# Antibody Fv variants against bacterial integration host factor

Target, integration host factor: MPLPPQLTDAQRKAALEKAAKARKERAEIKSKLKMGSLSLQELLDNAPGNDIIGKMKVLAVLEALPGVGKVRARRLLEELDISESRRIRGLGAKQAKGLLEKFNA

Starting Fv (heavy chain H: and light chain L:, each numbered sequentially): VH: EVQLLESGGGLVQPGGSLRLSCAASGFTISDYRMSWVRQAPGKGLEWVSSIAVTYDLTYYADSVKGRFTISRDNSKNTLYLQMNSLRAEDTAVYYCARYDGVLSPSGKYNQVWGQGTTVTVSS VL: QAVLTQPASLSASPGASASLTCTLRSGISVGKHWIYWYQQKPGSPPQYLLRYASDSEKQQGSGVPSRFSGSKDASANAGILLISGLQSEDEADYYCMISYKRQYVFGGGTKLTVL

This is the structural model for those sequences.
């Protein structure tokens, strides 16, 4: 019985480049959140059709906001019944409204 | 060509109601954050209301909260502003505006504004 | 105190430069905000010009000439619109705007006269 085909060297290289680009874009988004040049509202407004934003964990986004550490971020998720594994794409409308109400900027 | 065309303005008495429309062409209205901005005669610009792309979140200036409602009908590609309990200070030209996403893949950012529709609130 | 303050008027000569300021209220840092700029000529709707956060984060509006540019003066807590090579058609009202507390807030506007 033949083994399934392996990825070619070209396919493997392309996958690594895509992963590196995604990591860089997430880091840039987190940096903008931390500096305050990108608000949570602006991030959520840009989530439709953006795989990088949509796949980000809600917890990771909250932790990147100015003045929001790990303890506060987890408390916010608990208050709004949002799992720690929840990604931006899976955020419900009531949960999104609740998060935005916690941030006055 | 991307265009916004406001309509529904007119003369109305204080306490009355009016619904403004903003017909969009050349793009899908639900893909963009949309706003209403007004300008009283001889005065500057005042933001009135916005509707977000995601979750249909709505936002209002304090001066209109509880009286005005922003909405859109995606089947008609049209934005609305329902204005109730109108006051003389609501007299203005009302513009609708389309805002690009701030994280556009192209790295470009633009805004498109309509020509405006005039609302006069007078006895 | 107003969130954004602009001088009511400014005059400059053709071919010169005009520097229009937009000062944020004490307690609101210009370094943390995108500053949006608009031009409005009499009888016309406003037109988006550009927005500026930093030299690496800025976007010109479609069709807006490169002689329009944005900057910030951190010591004055102000956004700045620079118009170089002034032309008579640049005579207009200019507004700044920021997103603040989930609302958009405009400055009062500056009437630029080109003499």
């Amino acid at each position: 019985m033949p083994l399934p085909p392996q990825l070619t060297d070209a396919q493997r290289k392309a996958a690594l480049e895509k992963a590196a680009k995604a990591r860089k874009e997430r880091a840039e988004i987190k940096s903008k959140l931390k500096m305050g040049s990108l608000s949570l509202q602006e991030l959520l407004d840009n989530a439709p059709g953006n795989d990088i934003i949509g796949k980000m964990k809600v917890l990771a986004v909250l932790e990147a906001l100015p003045g929001v550490g790990k303890v506060r971020a987890r408390r916010l998720l608990e208050e709004l019944d949002i799992s720690e594994s929840r990604r931006i794409r899976g955020l419900g409308a009531k949960q999104a409204k609740g998060l935005l109400e916690k941030f006055n900027a | 060509e991307v265009q916004l065309l406001e309509s529904g303005g007119g003369l109305v008495q204080p306490g009355g109601s009016l619904r403004l429309s903003c017909a969009a062409s050349g793009f899908t209205i639900s893909d963009y954050r949309m706003s209403w901005v007004r300008q009283a005669p001889g005065k500057g610009l005042e933001w009135v209301s916005s509707i977000a792309v995601t979750y249909d979140l709505t936002y209002y200036a304090d001066s209109v909260k509880g009286r005005f409602t922003i909405s859109r009908d995606n089947s008609k590609n049209t934005l609305y502003l329902q204005m109730n309990s109108l006051r003389a200070e609501d007299t203005a030209v009302y513009y609708c505006a389309r805002y690009d996403g701030v994280l556009s893949p192209s790295g470009k950012y633009n805004q498109v504004w309509g020509q405006g529709t005039t609302v006069t609130v007078s006895s | 105190q107003a969130v954004l303050t602009q001088p009511a008027s400014l005059s400059a000569s053709p071919g010169a430069s005009a520097s229009l300021t937009c000062t944020l209220r004490s307690g609101i840092s210009v370094g943390k905000h995108w500053i949006y700029w608009y031009q409005q000529k009499p009888g016309s709707p406003p037109q988006y010009l550009l927005r500026y956060a930093s030299d690496s984060e800025k976007q010109q509006g479609s069709g807006v000439p490169s002689r329009f540019s944005g900057s910030k003066d951190a010591s004055a807590n102000a956004g700045i619109l620079l118009i170089s090579g002034l032309q008579s058609e640049d005579e207009a009202d200019y507004y700044c705007m920021i997103s603040y507390k989930r609302q958009y807030v405009f400055g009062g506007g500056t009437k630029l006269t080109v003499l």

All structures and binding effects described here are computed predictions, not measurements.

## CDR-L2 and CDR-H3

With L:E57->P, the binder likely ranks below its parent, the starting design. The CDR-L2 glutamate only grazes target K32, and the mutant cannot be placed reliably on the target. Losing a negative charge near that lysine may matter, and proline may also distort the loop.

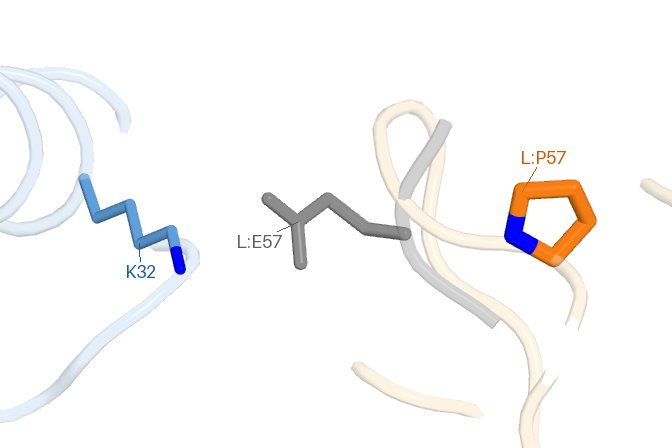
L:E57->P overlaid on the parent's pose near target K32, with the old side chain gray, the new one orange and target residues blue. Dashes in these pictures mark polar contacts in a single prediction; the text counts only contacts that most of the models share.

If H:G101->K is introduced into CDR-H3, binding is predicted to improve greatly. Glycine lies at the edge of target N46, and lysine extends this faint contact to D45 and P48. Elsewhere, H:V53 gains packing against target D45 and H:Y59 a hydrogen bond to Q41, while H:T54 loses its bond to the L44 backbone and L:K101 its packing against N104. These modest shifts do not explain so large a gain. The mutant becomes the parent.

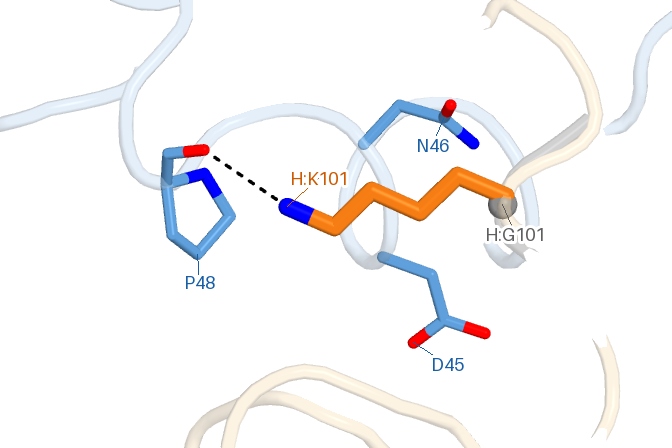
H:G101->K beside target D45, N46 and P48.

## CDR-H2 and the target helices

For predicted binding, H:Y59->K is harmful. The tyrosine both lies against target Q41 and hydrogen-bonds to it, whereas lysine only brushes Q41 and A105. A flexible, charged chain is probably a poor substitute for a flat ring that holds its hydroxyl in place against this helix.

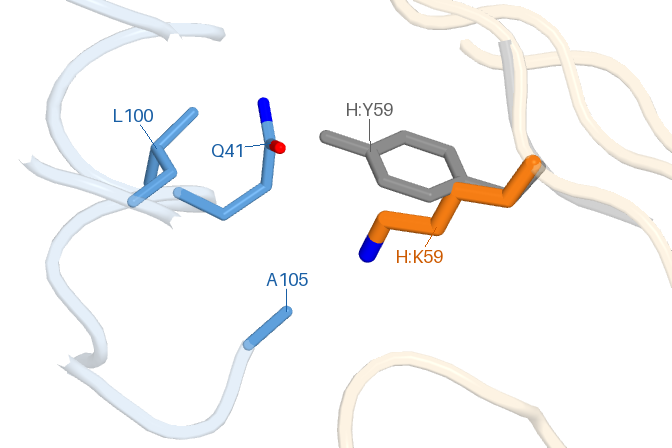
H:Y59->K with target Q41, L100 and A105.

The computed effect of H:Y55->W is about neutral, and the parent is kept. Both rings cover target L91, G92, A93 and A96, where a loop runs into a helix. Tryptophan gives up the hydrogen bond to the L91 backbone, and H:Y59 no longer packs against Q41. Aromatic coverage of this patch appears to count for more than the hydrogen bond.

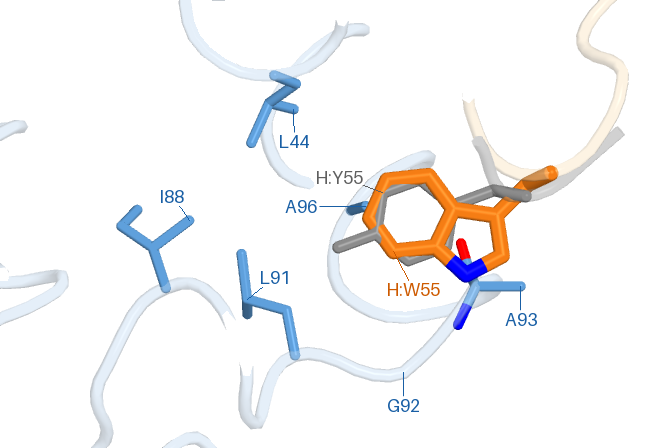
H:Y55->W among target L44, I88, L91, G92, A93 and A96.

With H:L57->Y, the binder likely ranks alongside the parent. Leucine rests on target K97, and the larger tyrosine also reaches L100, E101 and N104. H:A52 gains contact with Q41, and H:T54 with L44 and D45. However, H:Y55 loses its L91 hydrogen bond and G92 packing, and L:W34 its bond to the S37 backbone. Gains and losses plausibly cancel, and the swap is not retained.

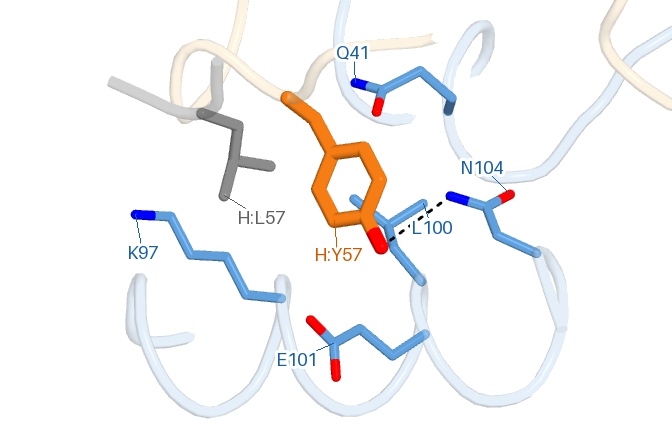
H:L57->Y with target Q41, K97, L100, E101 and N104.

## CDR-L3 and the center of CDR-H2

If L:R102->G is introduced into CDR-L3, binding is expected to weaken. Arginine lies across L100, N104 and A105 at the target's C-terminus, while glycine makes only a glancing contact with Q41. H:T54 regains its L44 bond and L:K101 its N104 contact, but H:V53, H:T54 and H:Y59 all lose packing. Removing the side chain probably leaves the target's tail less supported and may loosen the binder loop.

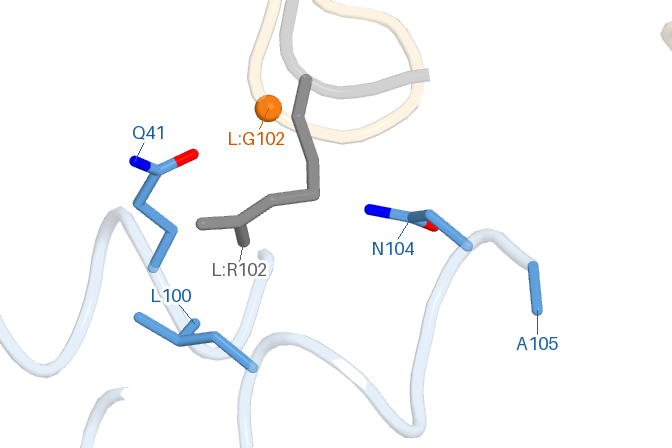
L:R102->G near target Q41, L100, N104 and A105.

For modelled binding, H:T54->P is beneficial, and this mutant becomes the parent. Proline sits against target P48 just as threonine does, and the only other change is lost packing between H:Y59 and Q41, so the contacts do not account for the gain. Proline restricts the backbone and may hold CDR-H2 in a shape suited to the target.

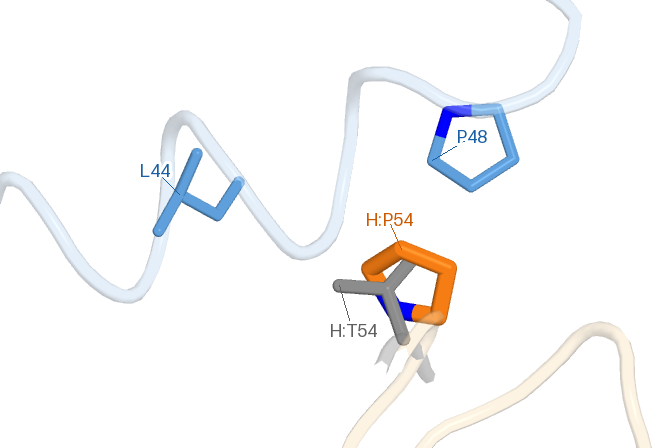
H:T54->P beside target L44 and P48.

The predicted effect of H:V53->A is roughly neutral, so valine stays. Valine presses against target D45, whereas alanine scarcely reaches L44 and D45, and L:R102 loses its packing against E101. The contact supplied by valine's extra methyl groups seems to contribute little.

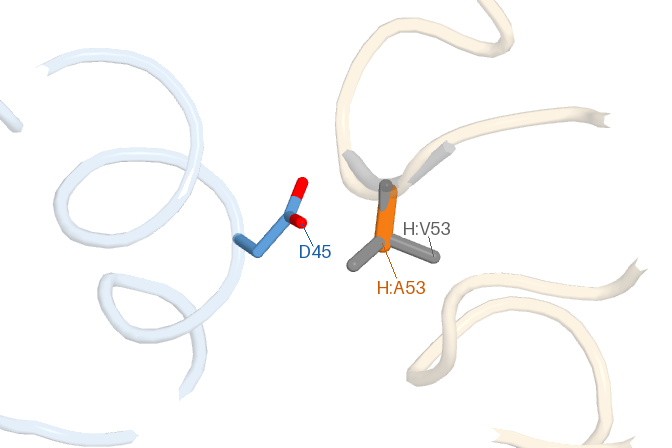
H:V53->A next to target D45.

## The light-chain framework and the CDR2 loops

With L:R51->Y, the binder likely ranks far below the parent. This framework arginine forms a salt bridge with target E42, and tyrosine makes no lasting contact with the target. H:L103 also loses its packing against K32, and L:E57 its hydrogen bond and packing with S37. A neutral ring cannot replace the charge pair, whose loss appears to unsettle neighboring contacts.

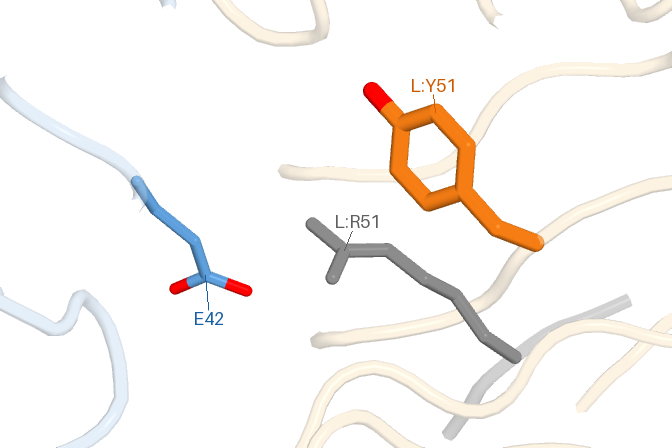
L:R51->Y opposite target E42.

If H:P54->S is introduced, binding is predicted to weaken. Serine trades proline's contact with target P48 for packing against L44 and a backbone hydrogen bond to D45. Farther away, the H:V102 backbone bond to N46, the H:L103 contact with K32 and the L:R51 salt bridge with E42 all disappear. Serine and threonine both rank below proline, which is consistent with a benefit from loop rigidity.

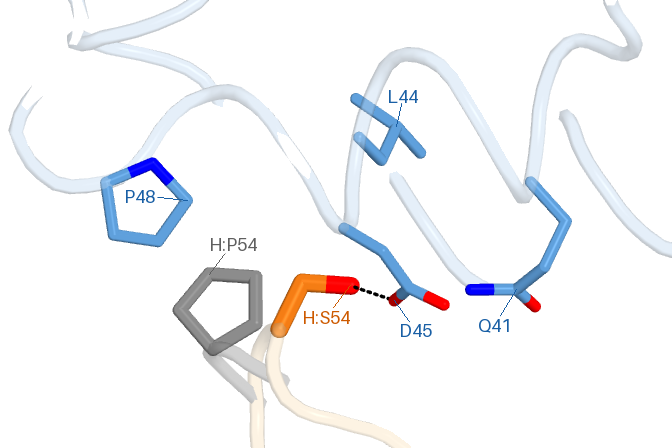
H:P54->S with target Q41, L44, D45 and P48.

For computed binding, L:E57->S is harmful. In the current parent, the glutamate forms a salt bridge with target K32 and both touches and hydrogen-bonds to S37. Serine keeps only a marginal S37 contact, and H:L103 slips away from K32. Together with the proline mutant, this suggests that the site needs glutamate's reach and negative charge.

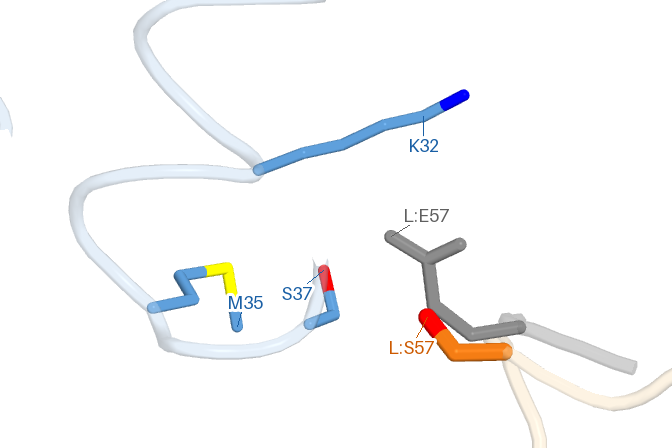
L:E57->S near target K32, M35 and S37.

The modelled effect of H:V53->Y on binding is negative. Tyrosine lies against target P48 instead of D45, and H:L103 loses its K32 contact. Because alanine gives up most of the D45 contact without a clear penalty, the likelier problem is fitting a bulky ring into this part of CDR-H2.

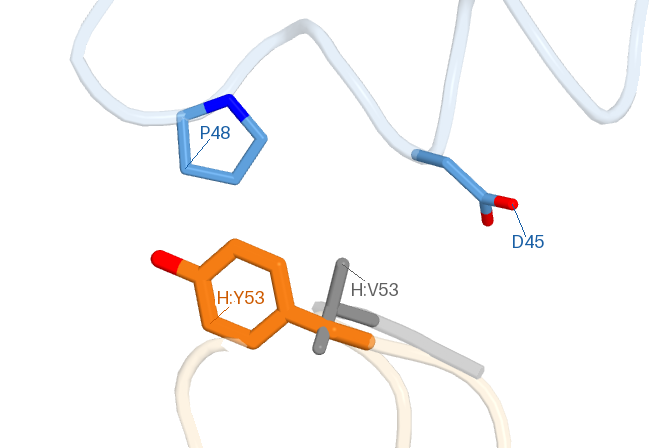
H:V53->Y beside target D45 and P48.

With L:R51->M, the binder likely ranks far below the parent. The salt bridge with target E42 disappears, and methionine finds no stable partner on the target. L:E57 shifts its packing from S37 to K32, H:L103 loses K32, and L:R102 exchanges E101 packing for a bond to the L100 backbone. A flexible neutral chain carries a large penalty just as tyrosine does, pointing to arginine's charge as the important feature.

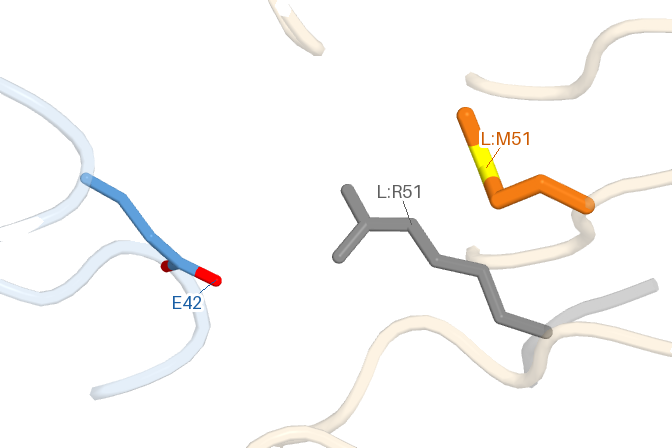
L:R51->M opposite target E42.

## Light-chain loops

If L:R102->Q is introduced, binding is expected to stay about the same, and arginine is kept. In this parent, arginine packs against target E101, while glutamine skims L100, E101, N104 and A105. Given the penalty for glycine, the position seems to benefit from a fairly long polar side chain without requiring a positive charge.

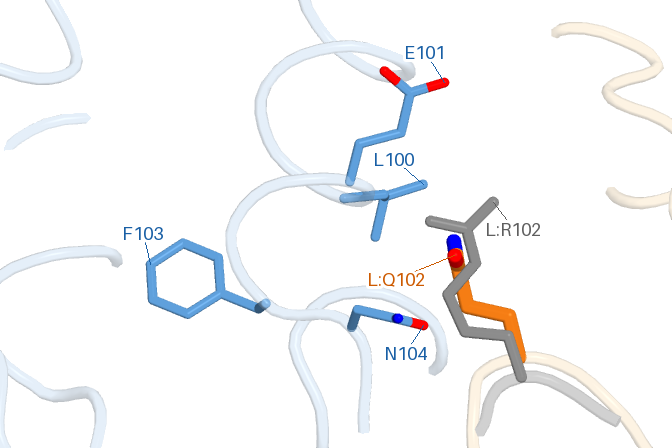
L:R102->Q with target L100, E101, F103 and N104.

For predicted binding, L:A53->F is beneficial, and the swap is carried forward. The CDR-L2 alanine has no persistent target contact, whereas phenylalanine lies against the target loop at G36 and S37, with no contacts lost elsewhere. Glycine leaves the backbone exposed, probably offering a flat surface for the ring to cover.

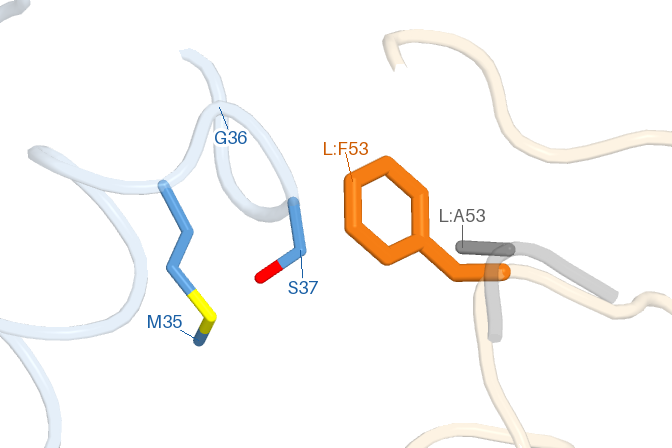
L:A53->F beside target M35, G36 and S37.

## Heavy-chain loops

The computed effect of H:Y55->T is negative. Tyrosine spans target L91, G92, A93 and A96 and hydrogen-bonds to the L91 backbone, but threonine keeps only the A93 contact. Tryptophan also lacks that bond and is tolerated, so the smaller covered surface is the more likely cause.

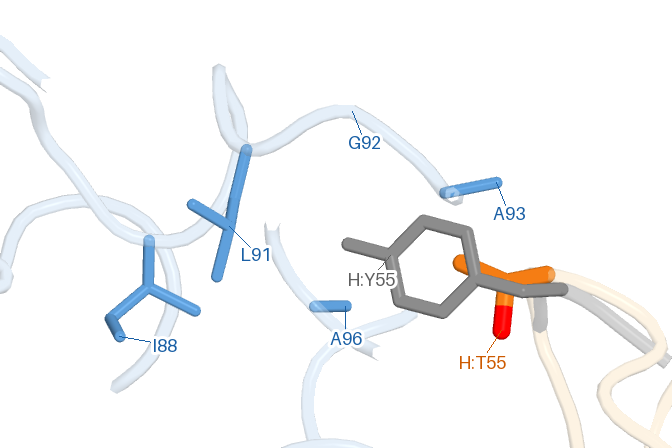
H:Y55->T among target I88, L91, G92, A93 and A96.

With H:K101->H, the binder likely ranks alongside the parent, which is kept. Lysine now packs against target N46, while histidine only grazes D45 and N46. Histidine is mostly uncharged at neutral pH, so lysine's advantage over glycine may come from a less flexible CDR-H3 backbone more than from charge.

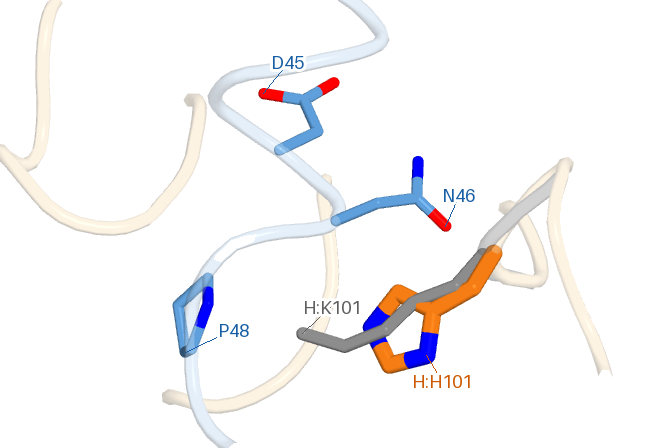
H:K101->H near target D45, N46 and P48.

## The whole interface

The best design combines H:G101->K, H:T54->P and L:A53->F. It is predicted to bind far better than the starting design, and its interface is modelled with confidence.

Its sequence: VH: EVQLLESGGGLVQPGGSLRLSCAASGFTISDYRMSWVRQAPGKGLEWVSSIAVPYDLTYYADSVKGRFTISRDNSKNTLYLQMNSLRAEDTAVYYCARYDKVLSPSGKYNQVWGQGTTVTVSS VL: QAVLTQPASLSASPGASASLTCTLRSGISVGKHWIYWYQQKPGSPPQYLLRYFSDSEKQQGSGVPSRFSGSKDASANAGILLISGLQSEDEADYYCMISYKRQYVFGGGTKLTVL

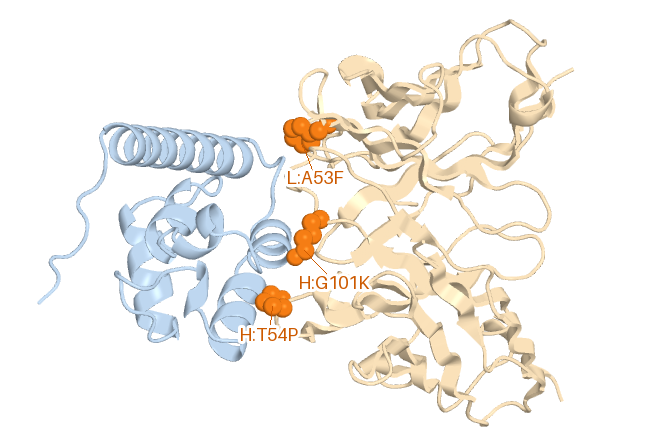
The whole complex, with the target pale blue, the binder pale orange and the side chains from H:G101->K, H:T54->P and L:A53->F as orange spheres.

The predictions favor a binder that matches the target's charges and covers its glycine-containing patches with aromatic rings. The favored charges are L:R51 near target E42 and L:E57 opposite K32. Replacing L:R51 carries the largest predicted penalties, although its salt bridge is not among the contacts in the best design's model. The favored rings are tyrosine or tryptophan at H:55 over target L91, G92, A93 and A96, and L:F53 over G36 and S37, together with H:Y59 against Q41.

The predictions also favor proline at H:54, lysine or histidine at H:101, a small side chain at H:53 and arginine or glutamine at L:102, while H:57 accepts leucine or tyrosine. The interface further includes the H:R33 salt bridge with target D45, backbone bonds from H:V102 and H:L103 to N46, and L:W34 against S37, although no mutant tests these positions.

The swaps disfavored in the predictions are those that neutralize L:R51 or L:E57, remove the ring from H:Y55 or H:Y59, put a bulky ring at H:53, place serine or threonine at H:54, or leave glycine at H:101 or L:102.